Q: The target is a putative pre-16S rRNA nuclease from a Clostridiales bacterium: MIIMGIDFGDARMGIAFCDEEERMAFAKETVKVTSLDQAAEEAVLKAKEEGARLLVVGMPRNMDGSLGPRAEKTWRFIALLQSKCELPVETVDERLTTMAAHTLLHEAGIKKGRSKGVVDALAAKLILESFMKRYKRE

The starting design is an 87-residue minibinder: NNARFLEQVAMMAKILRQTVRQAAREGRRLPRRLVRRYRRALRRARRAARRGASRRVIRRKDRAYRRRWRRLFRNPAFRRAFREASQ

Predicted structure:
């Protein structure tokens, strides 16, 4: 099935999709966020456009594993997703995926200041890949 | 798996409590029957996960409480309280 990966943030939301065979994930785009409602509406629209059957959202945890204000806002975003569609929504711990995205861009020679949008979309891809690996093990 | 689902249910229960509290602060009436049914669906989902229910049972409980959530969220007073509590 096609799965949509989401890196939700206050200003931007990164989006990724996998192929129908769930073999590869692709960074797709970054969407500007002006409100939780707008972000949830955009996510649902793009999921329908691409034929996604599952949404995967990165869950930002503090380094000690606890849920902070960012996690609470992310859960409110998920609650809005659940109000706007019937698609299942899963979460993935994103403590390492944003760091990994920055590392990959650094190795590619892309400056951090110019990479904000690219980082979000790449982080969404890494979130989706992390889910796909865990899902196959189950 | 069940641990992630329990966290999900706990967070949805927290959001419900915050929304109900916000509605009370605003003097806003919520649909008590819909709130009660949603709260019950969350409790049933939590109970199933705590008992180590199968993946199939967990998916069924997830769909059930989410169906109740969507119904509750169609209520304008609940939506408004949810949005106000999000600020």

Where do they meet?

A: Binder helices 1, 3 and 4 gather around the target helix bearing W75, R76, A79, L80, Q82 and S83, and reach nearby loops. All structures and effects here are computed, with no experiment to confirm them.

Q: The reference is the best design so far, initially this one. Is binding lower or higher after the binder mutations F82R/A85V?

A: Much lower, as predicted. Binder F82 rests against target R76, A79 and L80, while A85 only grazes R76. The variant cannot be placed reliably. Arginine plausibly suits this largely nonpolar patch poorly, especially beside another arginine.

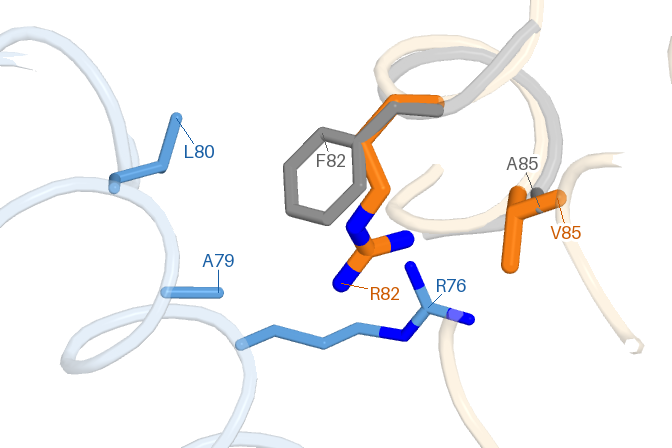
F82R/A85V is overlaid on the reference pose, with old side chains gray, new ones orange, and target R76, A79 and L80 blue. The close-ups each come from a single predicted structure, whose polar contacts are dashed; some don't hold up in repeat predictions, and the text doesn't count them.

Q: Is Q8E/Y38F affinity-enhancing, affinity-reducing or neutral?

A: Strongly affinity-reducing in the prediction. Binder Q8 lies against target W75, whereas Y38, on helix 2, has no lasting target contact. No dependable pose emerges, so the cause stays open.

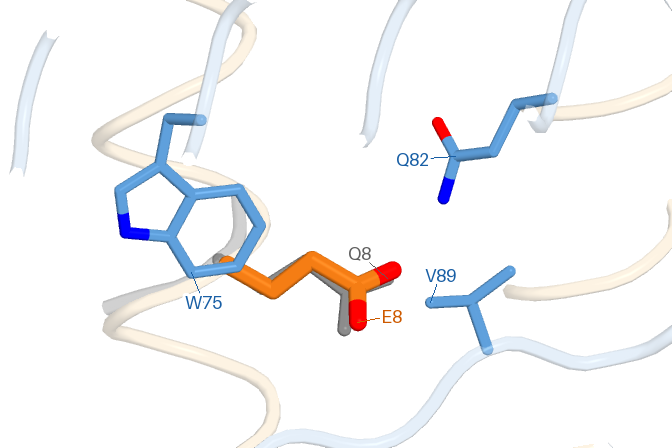
Q8E is overlaid on the reference pose near target W75, Q82 and V89.

Q: Is R55F/R66M/F82H a better binder than the reference?

A: No, it is predicted to be poorer, and it docks differently. Binder position 55 moves from the edge of target E138 to R23 and M24, position 66 from Q82 and L87 to L122 and K125, and position 82 to V118. These contacts apparently fail to replace the originals.

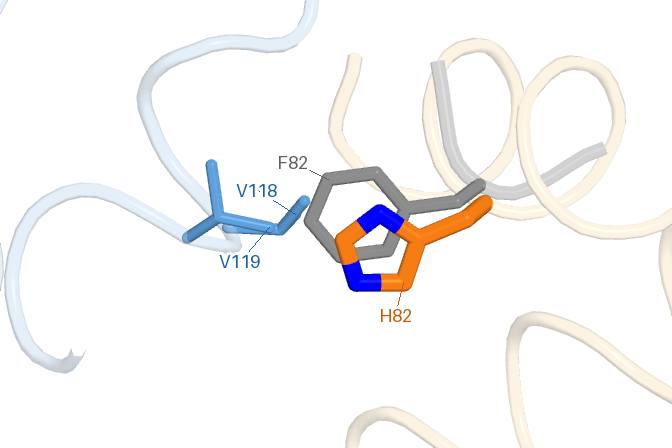
F82H appears near target V118 and V119, with the reference binder overlaid on the new pose.

Q: Is E7R/R66L favourable for binding?

A: No, it is modelled as very unfavourable, with no trustworthy pose. Binder E7 forms a salt bridge with target R61, and binder R66 hydrogen-bonds to the L87 backbone. Arginine at 7 could repel R61, and a leucine side chain cannot hydrogen-bond.

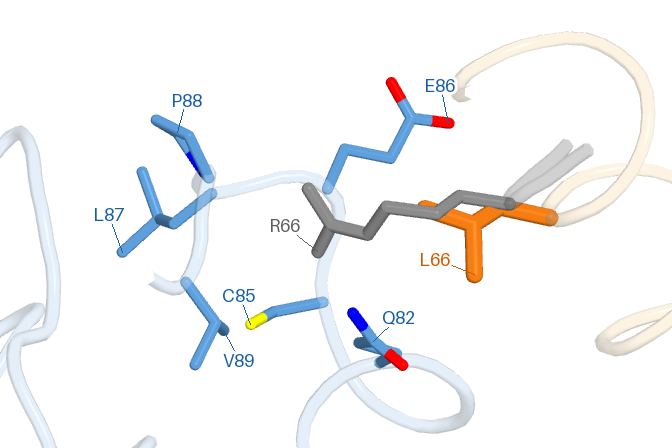
R66L is shown with target Q82, E86 and L87.

Q: Would swapping the reference for R4Y/R66Y/F82K improve our hit?

A: No, a large setback is expected, and the pose is uncertain. Replacing binder R4 removes a like charge beside target R134, but any relief may be outweighed by disturbing the R66 hydrogen bond and F82 packing.

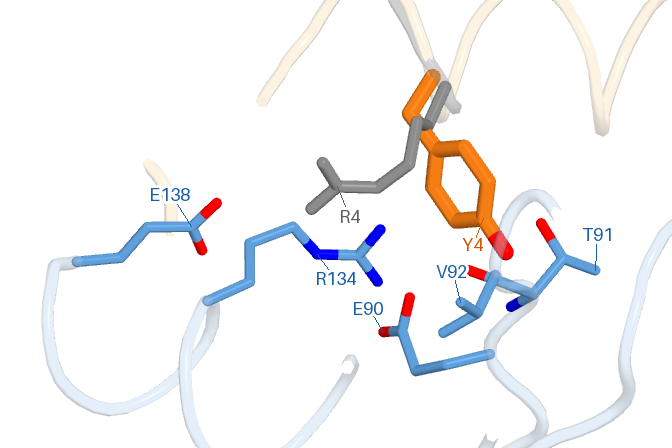
R4Y is overlaid on the reference pose near target T91, R134 and E138.

Q: Is binding lower or higher after V57E/R83D?

A: Higher, by prediction, so this becomes the reference. Binder R83 gives up a salt bridge with target D37, and neither new residue holds a target contact. The contacts do not explain the gain.

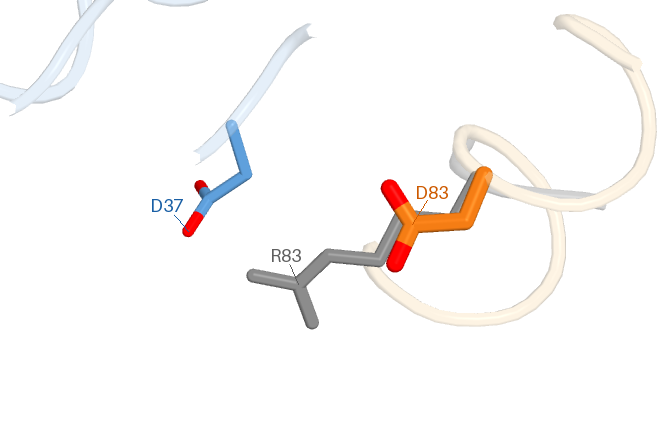
R83D is shown with target D37.

Q: How would you classify L16Q/A24R?

A: As affinity-enhancing in the model, and both mutations carry forward too. These helix 1 positions become more polar, but neither steadily touches the target before or after, so the reason is unclear.

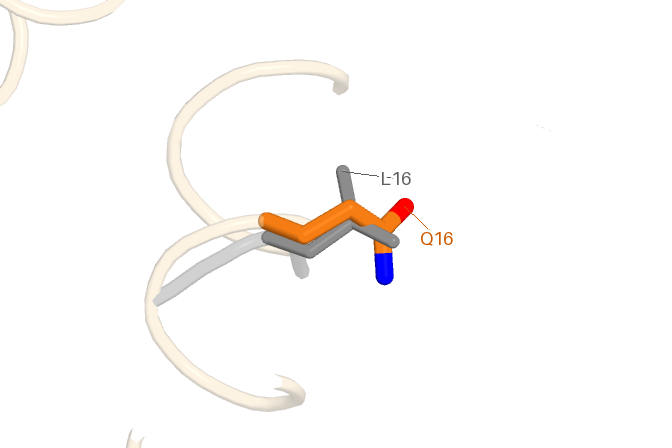
L16Q is shown with no target residue close enough to draw.

Q: Is R4N/F82V a better binder than this reference?

A: No, it is predicted to be far poorer. Binder N4 loses arginine's contacts with target R134 and E138, including a salt bridge to the latter. V82 only brushes target R76 and L80, suggesting that valine is too small to replace the ring.

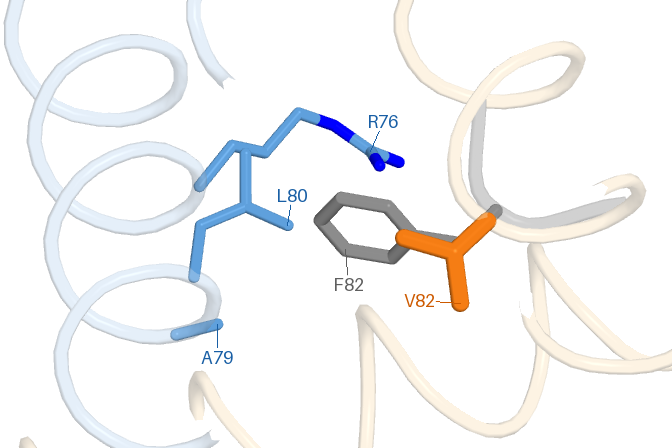
F82V is shown with target R76, A79 and L80.

Q: Is R70K/F82L a favourable change?

A: No, it is computed to be highly unfavourable. Binder position 70 trades packing against target S83 and E86 for a salt bridge with E86, while L82 scarcely reaches target R76. Hydrophobicity alone may be insufficient at 82.

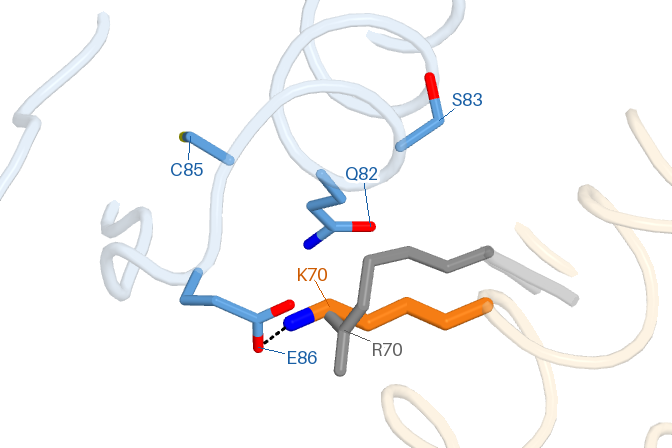
R70K is shown with target Q82, S83 and E86.

Q: Would switching to R66A/F82Y be an improvement?

A: No, a major setback is predicted. Alanine loses the hold on target Q82 and the L87 backbone. Binder Y82 keeps target L80 and hydrogen-bonds to the R76 backbone, but leaves A79. Either mutation could be responsible.

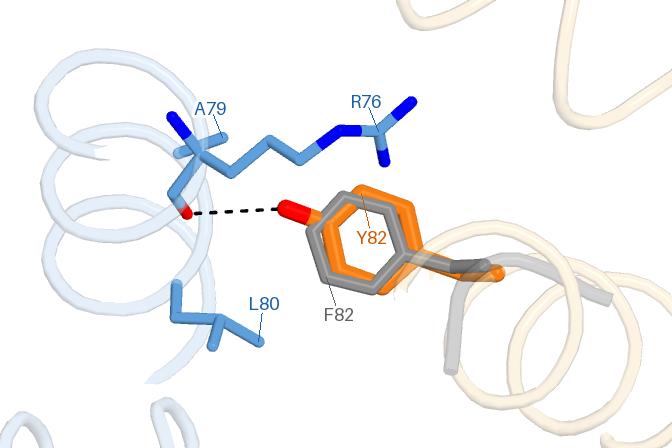
F82Y is shown with target R76, A79 and L80.

Q: Does binding fall or rise with M12I/R66S?

A: Predicted binding falls sharply, and no reliable pose remains. Binder M12 covers target A79 in the reference. Branched isoleucine may fit there less well, and serine is probably too short to reach the L87 backbone.

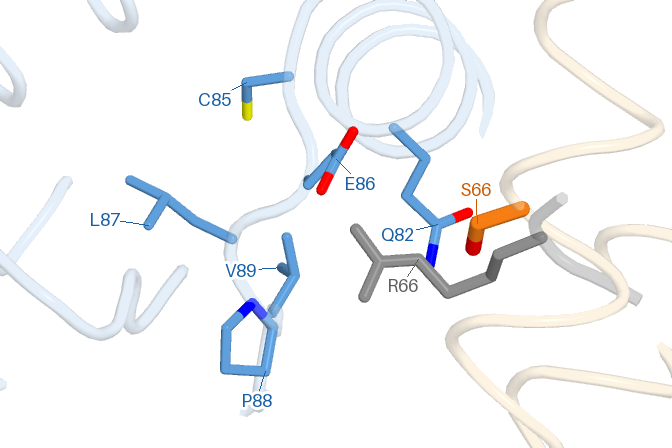
R66S is shown with target Q82, E86 and L87.

Q: Is Q8K/Q18E/N75D enhancing, reducing or neutral for affinity?

A: Enhancing, as modelled, making it the new reference. Binder K8 stays against target W75 and adds hydrogen bonds to Q82 and the V89 backbone. Binder E18 turns a hydrogen bond with target R76 into a salt bridge, while D75, in a binder loop, makes no steady contact. Elsewhere, binder Y65 and R55 gain hydrogen bonds to target Q82 and the E138 backbone, respectively. Lysine's reach and glutamate's charge plausibly help, though neither is tested alone.

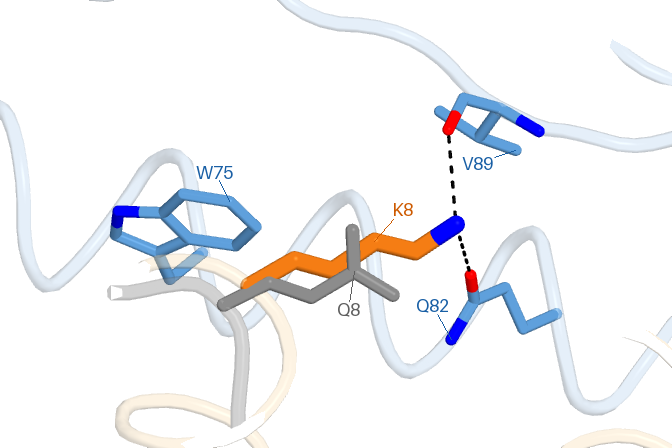
Q8K is shown with target W75, Q82 and V89.

Q: Does Y65F/F82Y bind better than the reference?

A: No, they are predicted to be on par, and the reference stays. Binder F65 lacks the hydroxyl that bonds to target Q82. Binder Y82 covers target A79 and L80 and hydrogen-bonds to the R76 backbone. Both mutations seem tolerated, unless their effects cancel.

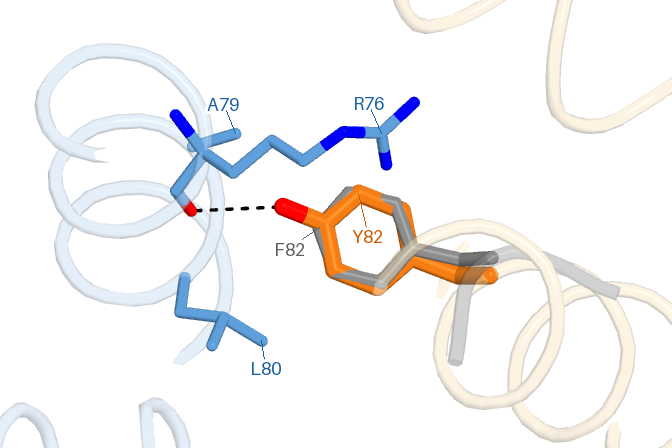
F82Y appears beside target R76, A79 and L80.

Q: Is R66E/F82Y favourable?

A: No, the prediction is strongly unfavourable. Binder E66 contacts target Q82 but loses arginine's hydrogen bonds to the E86 and L87 backbone. Binder K8 also loses its hydrogen bonds, and Y82 slips off target A79. Since F82Y is tolerated alongside Y65F, suspicion falls on glutamate, which cannot donate to backbone carbonyls.

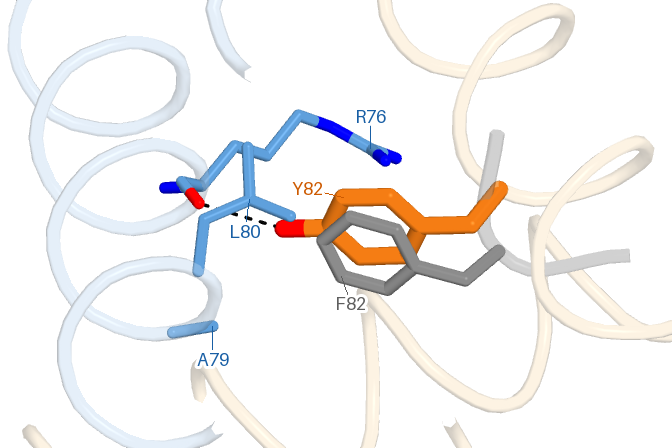
F82Y is drawn with target R76, A79 and L80.

Q: Would adopting R4Y/K8I/M12W improve our hit?

A: No, it is a large computed setback. Binder Y4 leaves target R134 to hydrogen-bond with T91, and W12 lies against A79 and Q82 instead of W75 and A79. Binder I8 loses both lysine's hydrogen bonds and its W75 contact. Uncovering target W75 may contribute.

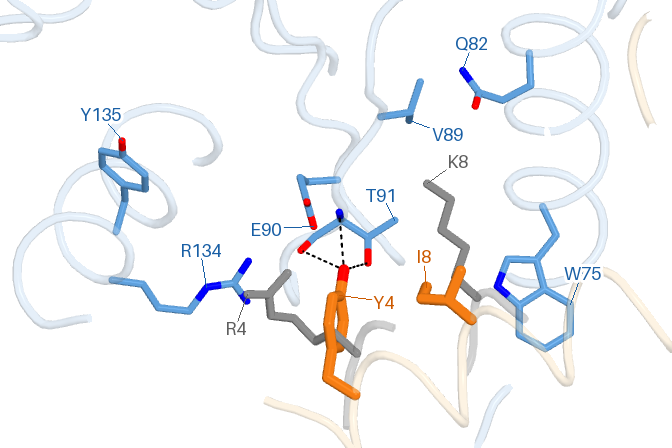
R4Y/K8I is shown with target W75, Q82, V89, T91 and R134.

Q: Is binding lower or higher after D62P/R66K/R70H?

A: Far lower, the model predicts. Binder K66 keeps the charge but only skims the target loop from E86 to P88, and H70 holds target S83 but loses E86. Proline drops a marginal contact with target P88 and may distort helix 3.

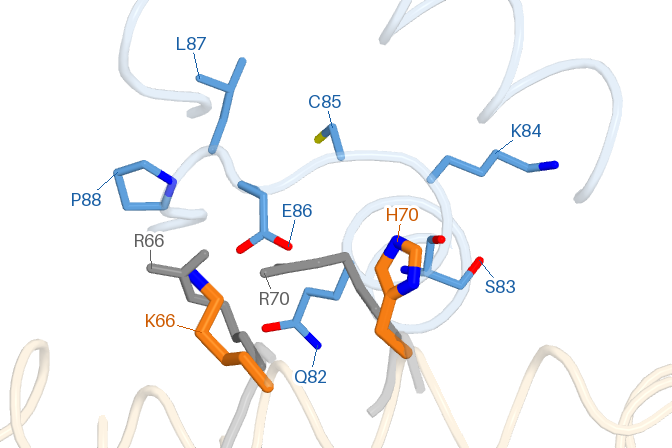
R66K/R70H is shown with target Q82, S83, E86, L87 and P88.

Q: Which design comes out best overall?

A: The one carrying Q8K/L16Q/Q18E/A24R/V57E/N75D/R83D, predicted to bind far better than the start: NNARFLEKVAMMAKIQRETVRQARREGRRLPRRLVRRYRRALRRARRAARRGASRREIRRKDRAYRRRWRRLFRDPAFRRAFDEASQ

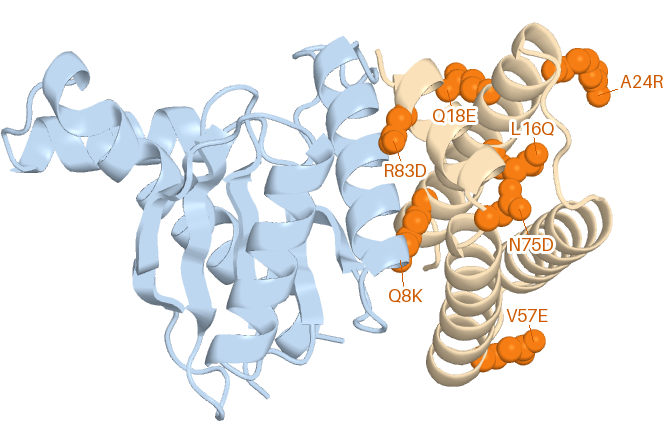
The final complex shows the target in pale blue, the binder in pale orange and the mutated side chains as orange spheres.

Q: What does this target want from a binder?

A: The predictions favour nonpolar cover for target W75, A79 and L80, supplied by binder M11, M12, I15, W69, F73 and an aromatic ring at 82, either phenylalanine or possibly tyrosine. They favour arginine at binder 66, probably because it reaches the loop backbone with several hydrogen-bond donors. Every variant replacing it fares worse, although each carries other mutations.

Around that core, the favoured design pairs binder E7, K14 and E18 with target R61, E72 and R76, while binder K8 reaches Q82 and V89. The predictions argue against aliphatic or positively charged residues at 82, reversing the charge at 7, and proline within helix 3, all inferred from combined mutations.